# Fitting a two-helix minibinder to an amino acid transporter

This site asks a binder to handle two kinds of chemistry at once. Arginines, an aspartate and a histidine share the surface with prolines, an isoleucine and a phenylalanine, so a partner has to cover nonpolar groups without stranding the polar ones beside them. Much of the site lies in loops.

The target, annotated as an amino acid transporter, has this sequence: MTPSTPTLATRWEPLPPRVVAELLGPSSARWWLSGGVALDHWLGTNTREHDNIDVSTTIADLPQVVQDLPAPFSAWAPSGDGVVPWAEADMDADLQPIRIHDDATGAWVMQVDVEDGTDSLWVYRRDPRLQLPWDRAVIDVDGIPTGAPEVQLVWKALRPRPEDDADKDAVLPELSNEARAWWEHAILTIHPHSSWSIHVRTPFAPGKASWNRTRR

The starting binder has 65 residues: QMTLEDFLDLFPEILGDFVYFLEEFAEEADDDEDDEEEDEVLIENWLKAISEFLEDGANYFKENA

Predicted structure:
Amino acid sequence: MTPSTPTLATRWEPLPPRVVAELLGPSSARWWLSGGVALDHWLGTNTREHDNIDVSTTIADLPQVVQDLPAPFSAWAPSGDGVVPWAEADMDADLQPIRIHDDATGAWVMQVDVEDGTDSLWVYRRDPRLQLPWDRAVIDVDGIPTGAPEVQLVWKALRPRPEDDADKDAVLPELSNEARAWWEHAILTIHPHSSWSIHVRTPFAPGKASWNRTRR
Amino acid sequence: QMTLEDFLDLFPEILGDFVYFLEEFAEEADDDEDDEEEDEVLIENWLKAISEFLEDGANYFKENA
């Protein structure tokens, strides 16, 4: 079989969450489903099309995640305007995002994002003032370690796209009061210039923001 | 419940946040040049948030006039 060398233009065939869990579940490394697919998984429904699937890990666990990938999957690191195999990556550089290639089909199947943390705390990489205990930041959803929905919504808040707004509108009504309060505080502290801060600060009845609106 | 004072306090802040956002894009667009269509999507999405705020305000004032 002739191997195909991927590029940034290589097509995506994202794995479903169940397959991701099959691939990564044996690993001793900390990993979790993240991004928009994690939100759909938490909600229990597919709310929109997703071009990729995100898995997060920490810088300390990244080598183990890569090592535990079975054939025919390979890991590729960013390098300039392209990608290089993980084995050729500059370990002193910022190694995210890592893309996982299915060498049998020639497609990208999973993206691995690098987040920060300590032994006890998840730490927001963009601003370390924001932290959570690991059991709050990563939760179990149907046997798959899944990034807490309020955390995903902090990541999306810097420059929200239309699909990010859709994610916010679907997720916020389902959040617990504690998770919603944590998220509101995070937006006002970390991303105060986000358009999403309008919704946190707005006192409009019957709710303060668009996320409090119902279909009524 | 929204008051006139709430609206007057929030709207200038929201416009300031939008200006801040636009200034970031203008600076980055000059450096980057490669995602102009993406920039338009992000700007339009921010304008949608402003439009929603204005619609909520208008409905509030109409109901409480």

The structures and outcomes that follow come from a structural model, so they are plausible predictions that no experiment has checked.

At the start, the binder's first helix sets Glu13 and Asp17 against target Arg201, Tyr20 against His193 and Glu28 against Arg159. From the second helix, Asn45 hydrogen bonds to the target, Trp46 and Phe53 cover target Ile198, and Phe53 also meets Phe204. Throughout, residues numbered above 65 are the target's.

## Trial 1: Phe21Glu

Phe21Glu, in the first helix, is disfavored by the calculation relative to the starting design. The phenylalanine only grazes target Arg159, yet with glutamate the model cannot place the binder reliably. So faint a contact does not explain the result, though the ring may help support the binder's own fold.

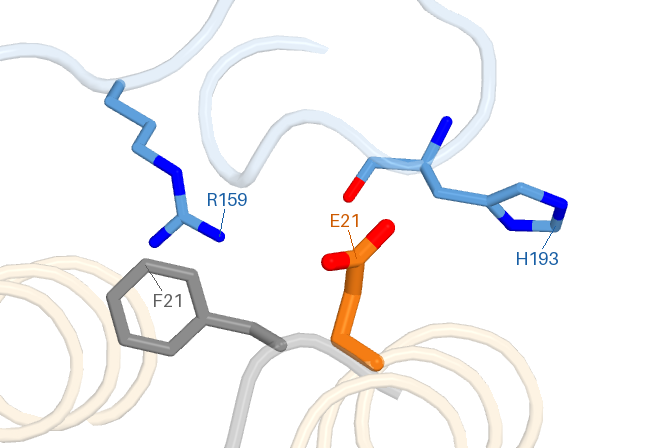
Phe21Glu is shown near Arg159 and His193, with the old side chain gray, the new one orange and the target's residues blue. In every panel, a dashed line is a polar contact in that particular model; the discussion ignores those that don't recur across predictions.

## Trial 2: Asp17Gly and Leu42Tyr

The calculation disfavors Asp17Gly with Leu42Tyr, one substitution in each helix. Asp17 hydrogen bonds to target His193 and pairs with Arg201, while Leu42 lies against Arg159 and Arg161. The variant has no dependable docking arrangement. Glycine removes the carboxylate and tends to loosen a helix, and tyrosine may be too bulky, but their effects cannot be separated.

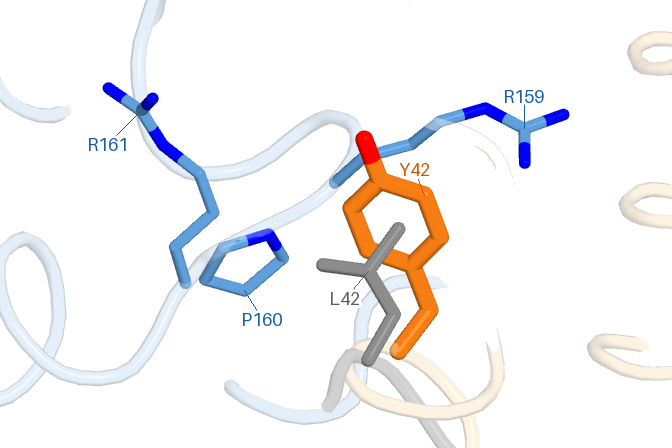
Leu42Tyr is shown with target Arg159, Pro160 and Arg161.

## Trial 3: Gln1Met and Met2Val

Gln1Met and Met2Val, in the N-terminal loop, are strongly favored by the calculation and give a new running best. Position 1 has no lasting target contact with either residue. Met2 touches target Phe204, whereas Val2 meets both Pro203 and Phe204, and binder Phe7, Tyr60 and Phe61 now gather around Phe204 too. Perhaps the shorter side chain lets this aromatic cluster close, although the credit belongs to the pair.

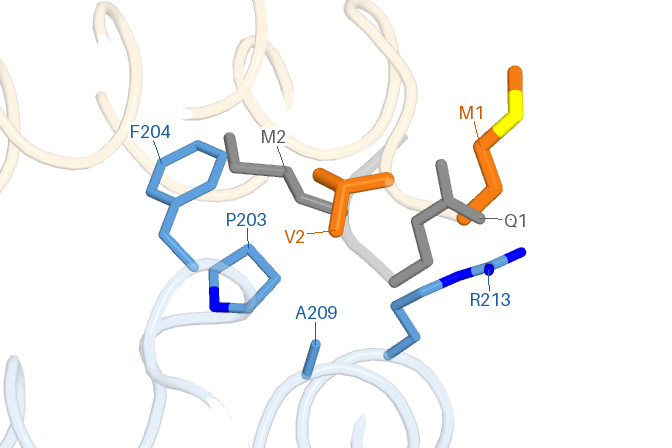
Met2Val and Gln1Met are shown with target Pro203, Phe204, Ala209 and Arg213.

## Trial 4: Phe7Tyr, Asp56Tyr and Phe61Met

Combining Phe7Tyr in the first helix with Asp56Tyr and Phe61Met in the second is strongly disfavored. All three original residues touch target Phe204, and after the change the binder's placement is uncertain. An added hydroxyl, a new ring and a flexible thioether plausibly spoil a close fit, but none can be blamed individually.

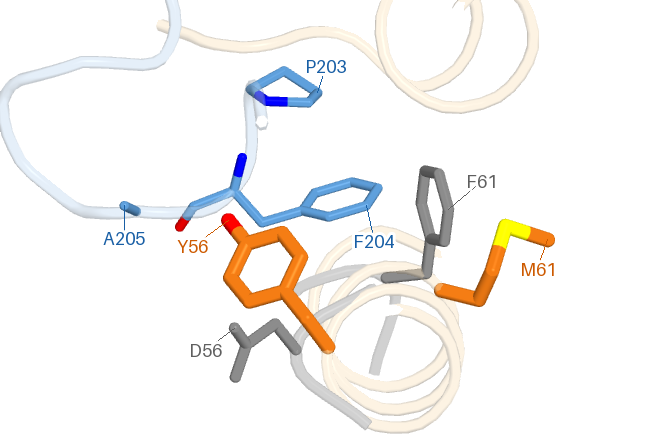
Asp56Tyr and Phe61Met are overlaid on the earlier design's pose, beside target Pro203, Phe204 and Ala205.

## Trial 5: Phe21Glu

Made on the running best with its altered N-terminus, Phe21Glu is heavily disfavored by the calculation. Here Phe21 has no persistent target contact, while Glu21 forms a salt bridge with target Arg159, which binder Phe25 now touches as well. However, Leu42 leaves Arg161, and Asn45 loses both its hydrogen bond to the Arg161 backbone and its contact with Pro162. The new ion pair appears to come at the expense of the second helix's seating.

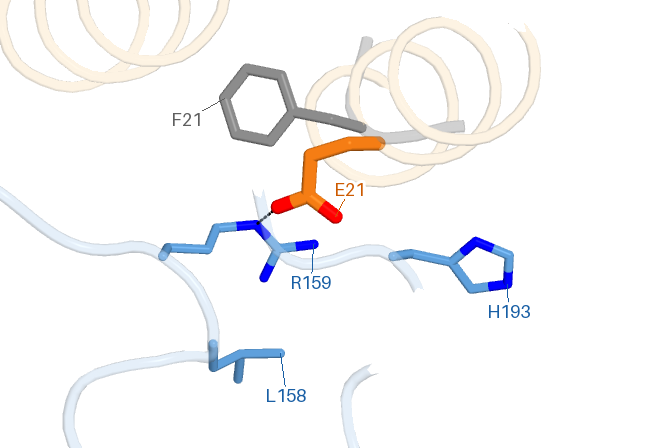
Phe21Glu is shown with target Leu158, Arg159 and His193.

## Trial 6: Glu13Val

The calculation strongly disfavors Glu13Val in the first helix. Glu13 forms a salt bridge with target Arg201, and the valine variant finds no convincing position on the target. Valine cannot answer the arginine's charge and is a poorer helix former, and either could matter.

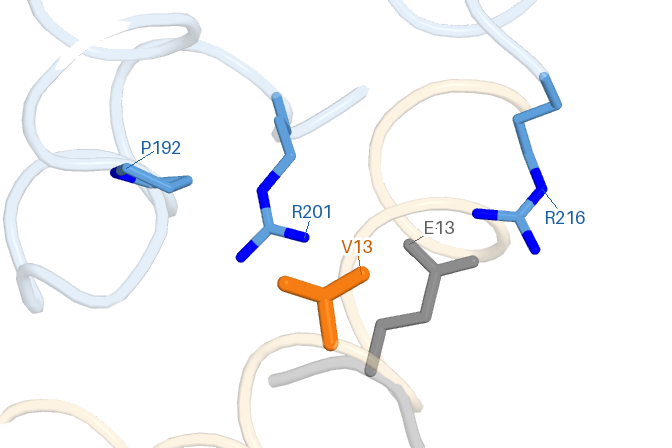
Glu13Val is overlaid on the earlier design's pose, near target Pro192, Arg201 and Arg216.

## Trial 7: Glu28Asp

Glu28Asp, late in the first helix, is neither favored nor disfavored, so Glu28 stays. One methylene shorter, aspartate only brushes target Arg159, where glutamate makes a salt bridge. That bridge seems to contribute little, as is common for ion pairs open to water.

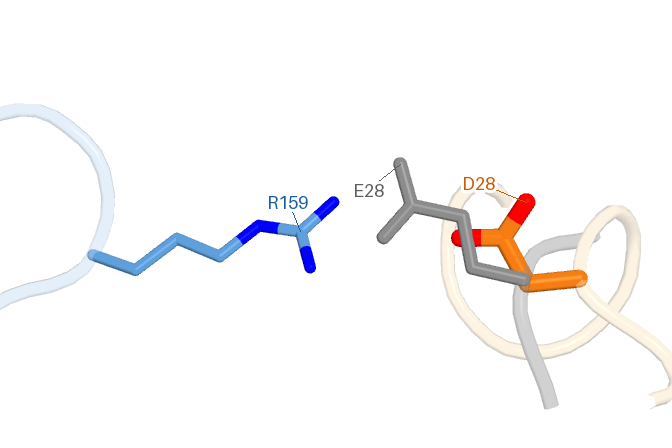
Glu28Asp is shown beside target Arg159.

## Trial 8: Asp9Glu

The calculation is essentially indifferent to Asp9Glu in the first helix, and it is not kept. Neither acid holds a contact with the target, and the charge is unchanged.

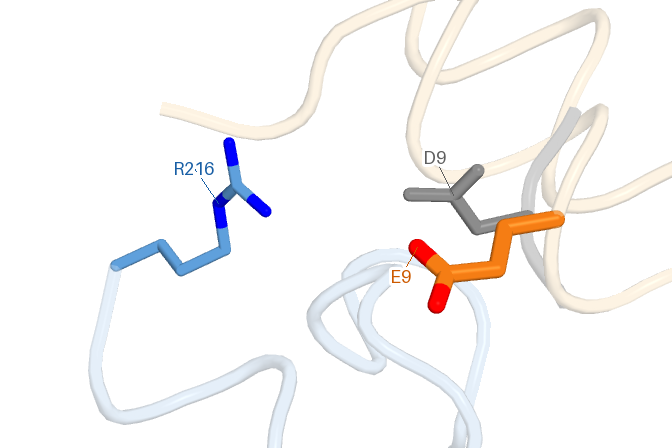
Asp9Glu is shown with target Arg216.

## Trial 9: Val2Ala, Phe21Glu and Glu24Gln

Val2Ala in the terminal loop, with Phe21Glu and Glu24Gln in the first helix, is favored by the calculation, and all three are carried forward. Ala2 keeps valine's contacts with target Pro203 and Phe204. Glu21 rests against His193, where Phe21 has no regular target partner, and position 24 skims Arg159 before and after. Binder Leu10 gains Thr202, and Phe25 gains Arg159.

Since Phe21Glu alone is disfavored twice, its effect appears to depend on its company. Gln24 may relieve repulsion between acids one helical turn apart, but no variant isolates that effect.

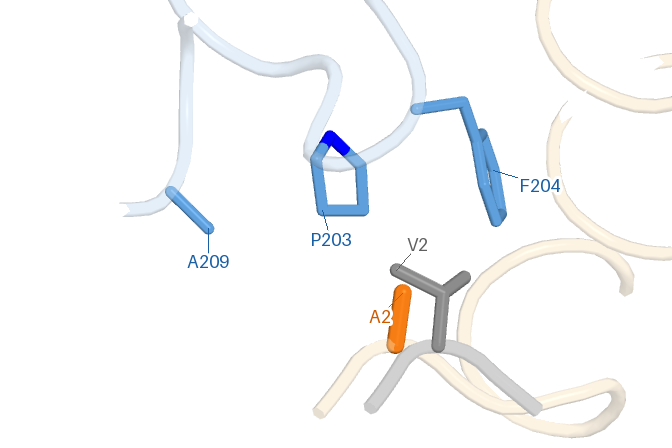
Val2Ala is shown with target Pro203, Phe204 and Ala209.

## Trial 10: Glu38Asp and Asn45Asp

In the second helix, Glu38Asp with Asn45Asp is strongly disfavored. Glu38 hardly reaches target Arg161 in the running best, but Asn45 touches Pro162 and hydrogen bonds to the Pro160 backbone and to Asp165. The variant yields no trustworthy complex. Asn45Asp is the likelier cause, because it replaces a hydrogen bond donor with a negative charge beside a target acid, though it is not tested alone.

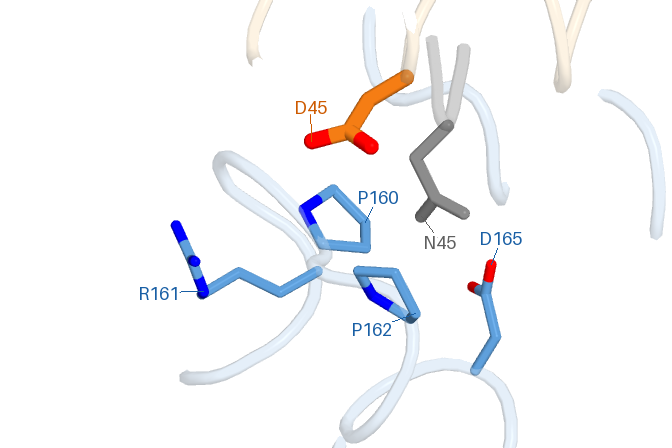
Asn45Asp is overlaid on the earlier design's pose, among target Pro160, Arg161, Pro162 and Asp165.

## Trial 11: Asp39Leu

The calculation favors Asp39Leu in the second helix, and it joins the running best. Neither side chain engages the target steadily, but neighboring contacts shift. Binder Val41 moves from Pro162 to Arg161, Leu42 releases Arg159 and Arg161, Asn45 gains a hydrogen bond to Ser195, and Lys48 pairs with Asp165. The benefit is presumably indirect: leucine suits a helix better than aspartate and removes a charge from a very acidic stretch.

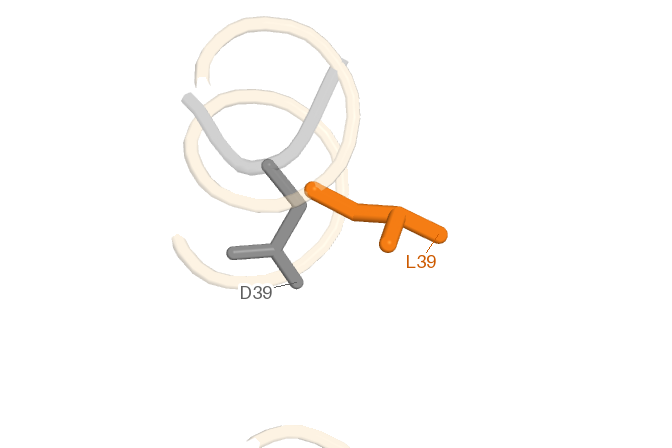
Asp39Leu is shown with no target residue near enough to draw.

## Trial 12: Leu10Ile

Leu10Ile, in the first helix, is disfavored by a wide margin. Leucine lies against target Arg201 and Thr202, whereas isoleucine meets Pro203 instead. On the other helix, Asn45 loses its hydrogen bond to the Pro160 backbone and Lys48 loses Asp165. Moving the side chain's branch point seems enough to disturb distant parts of the interface.

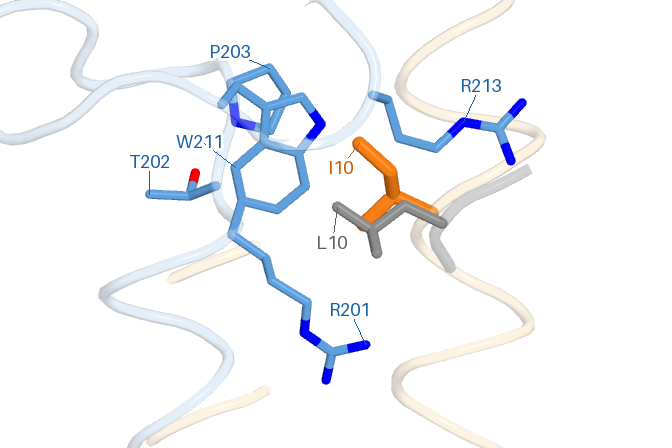
Leu10Ile is shown with target Arg201, Thr202, Pro203, Trp211 and Arg213.

## Trial 13: Phe25Met

Phe25Met, in the first helix, comes out about level with the running best, which keeps Phe25. Both side chains lean on target Arg159, suggesting that this contact does not need an aromatic ring.

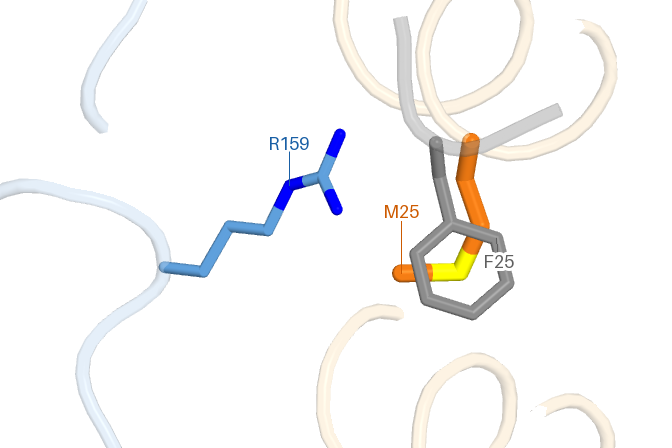
Phe25Met is shown beside target Arg159.

## Trial 14: Leu10Gln

Leu10Gln is strongly disfavored by the calculation. Leucine's packing against target Arg201 and Thr202 gives way to glancing contacts from Arg201 through Phe204, and binder Glu13 loses its salt bridge to Arg201. Taken with the isoleucine result, this suggests that both leucine's shape and its nonpolar character matter.

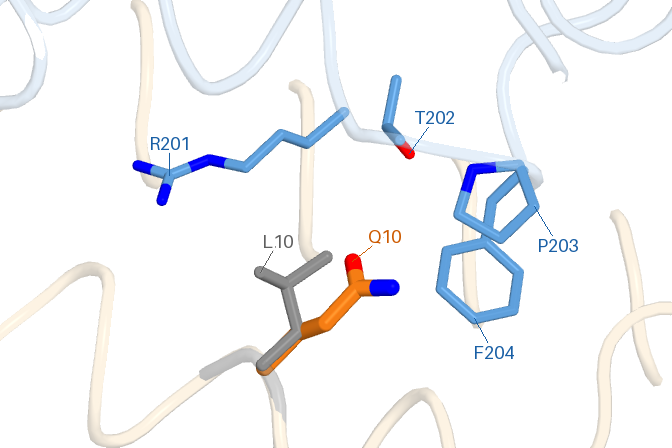
Leu10Gln is shown with target Arg201, Thr202, Pro203 and Phe204.

## Trial 15: Trp46Lys

The calculation heavily disfavors Trp46Lys in the second helix. The indole covers target Ser194, Ser195 and Ile198; lysine keeps only Ser195 and adds a hydrogen bond to the His193 backbone. A salt bridge that Glu21 makes with Arg159 in the running best is lost, along with the Phe25 contact there and the pairing of Lys48 with Asp165. One hydrogen bond probably cannot replace so broad a packing surface.

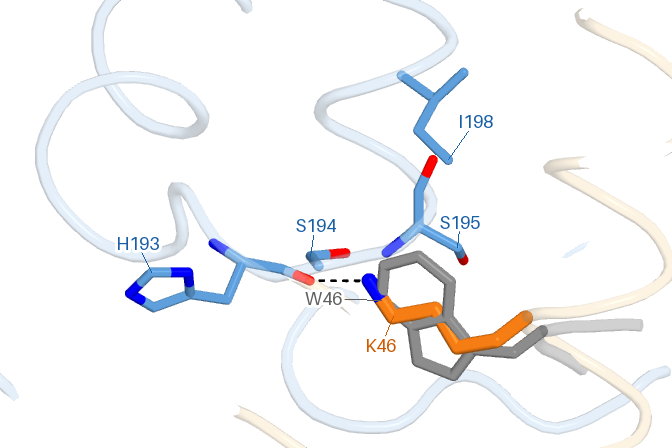
Trp46Lys is shown with target His193, Ser194, Ser195 and Ile198.

## Trial 16: Glu13Asp and Phe53Asp

Together, Glu13Asp in the first helix and Phe53Asp in the second are strongly disfavored. Glu13 pairs with target Arg201, and Phe53 spans Ile198, Thr202 and Phe204; with both replaced, the model settles on no reliable arrangement. The shorter acid may fall short of the arginine, and a charge on a largely nonpolar patch is likely costly, but their shares are unknown.

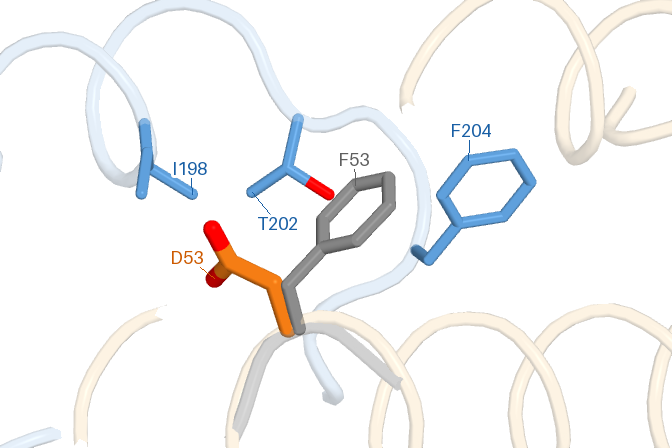
Phe53Asp is overlaid on the earlier design's pose, beside target Ile198, Thr202 and Phe204.

## Trial 17: Asp6Phe

Early in the first helix, Asp6Phe is sharply disfavored by the calculation. Aspartate scarcely meets target Phe204, while the new ring lies against Pro203 and Arg213. Binder Ala2 loses both Pro203 and Phe204, and Asn45 loses its bond to the Pro160 backbone. The ring may be competing with the binder's own N-terminus for space.

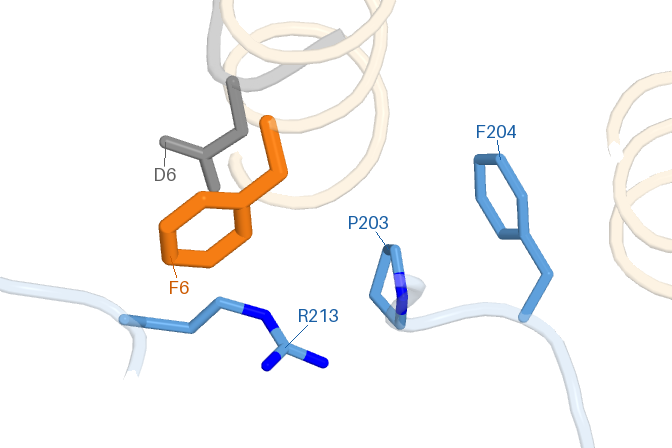
Asp6Phe is shown with target Pro203, Phe204 and Arg213.

## The design with Gln1Met, Met2Ala, Phe21Glu, Glu24Gln and Asp39Leu

The best design overall comes from trial 11. The calculation strongly favors it over the start and predicts its interface with confidence.

Its sequence is: MATLEDFLDLFPEILGDFVYELEQFAEEADDDEDDEEELEVLIENWLKAISEFLEDGANYFKENA

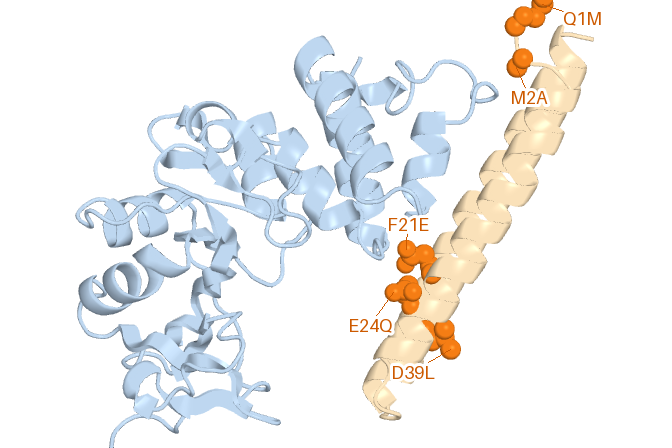
The whole final complex is shown with the target pale blue, the binder pale orange and the side chains that differ from the start as orange spheres.

## What this target wants from a binder

The predictions favor an aromatic enclosure for target Phe204, built from binder Phe7, Phe53, Tyr60 and Phe61, with Asp56 alongside and a small nonpolar residue at position 2. They favor leucine at position 10 and the broad ring of Trp46 over target Ser194, Ser195 and Ile198.

Among polar contacts, the favored designs present Glu13 and Asp17 to target Arg201, a neutral amide at position 45 to the Pro160 backbone and Asp165, and Lys48 to that same acid. Away from the interface, leucine is preferred to aspartate at position 39. Around target Arg159, positions 25 and 28 accept conservative substitutions, while Glu21 is favored only in combination with Ala2 and Gln24.

The predictions argue against isoleucine or glutamine at position 10, valine at 13, a bulky ring at 6 and lysine at 46, and, from combined substitutions only, against acids at 45 and 53. In this model, a new contact is a poor bargain when it unseats the Asn45 hydrogen bonds or the central packing.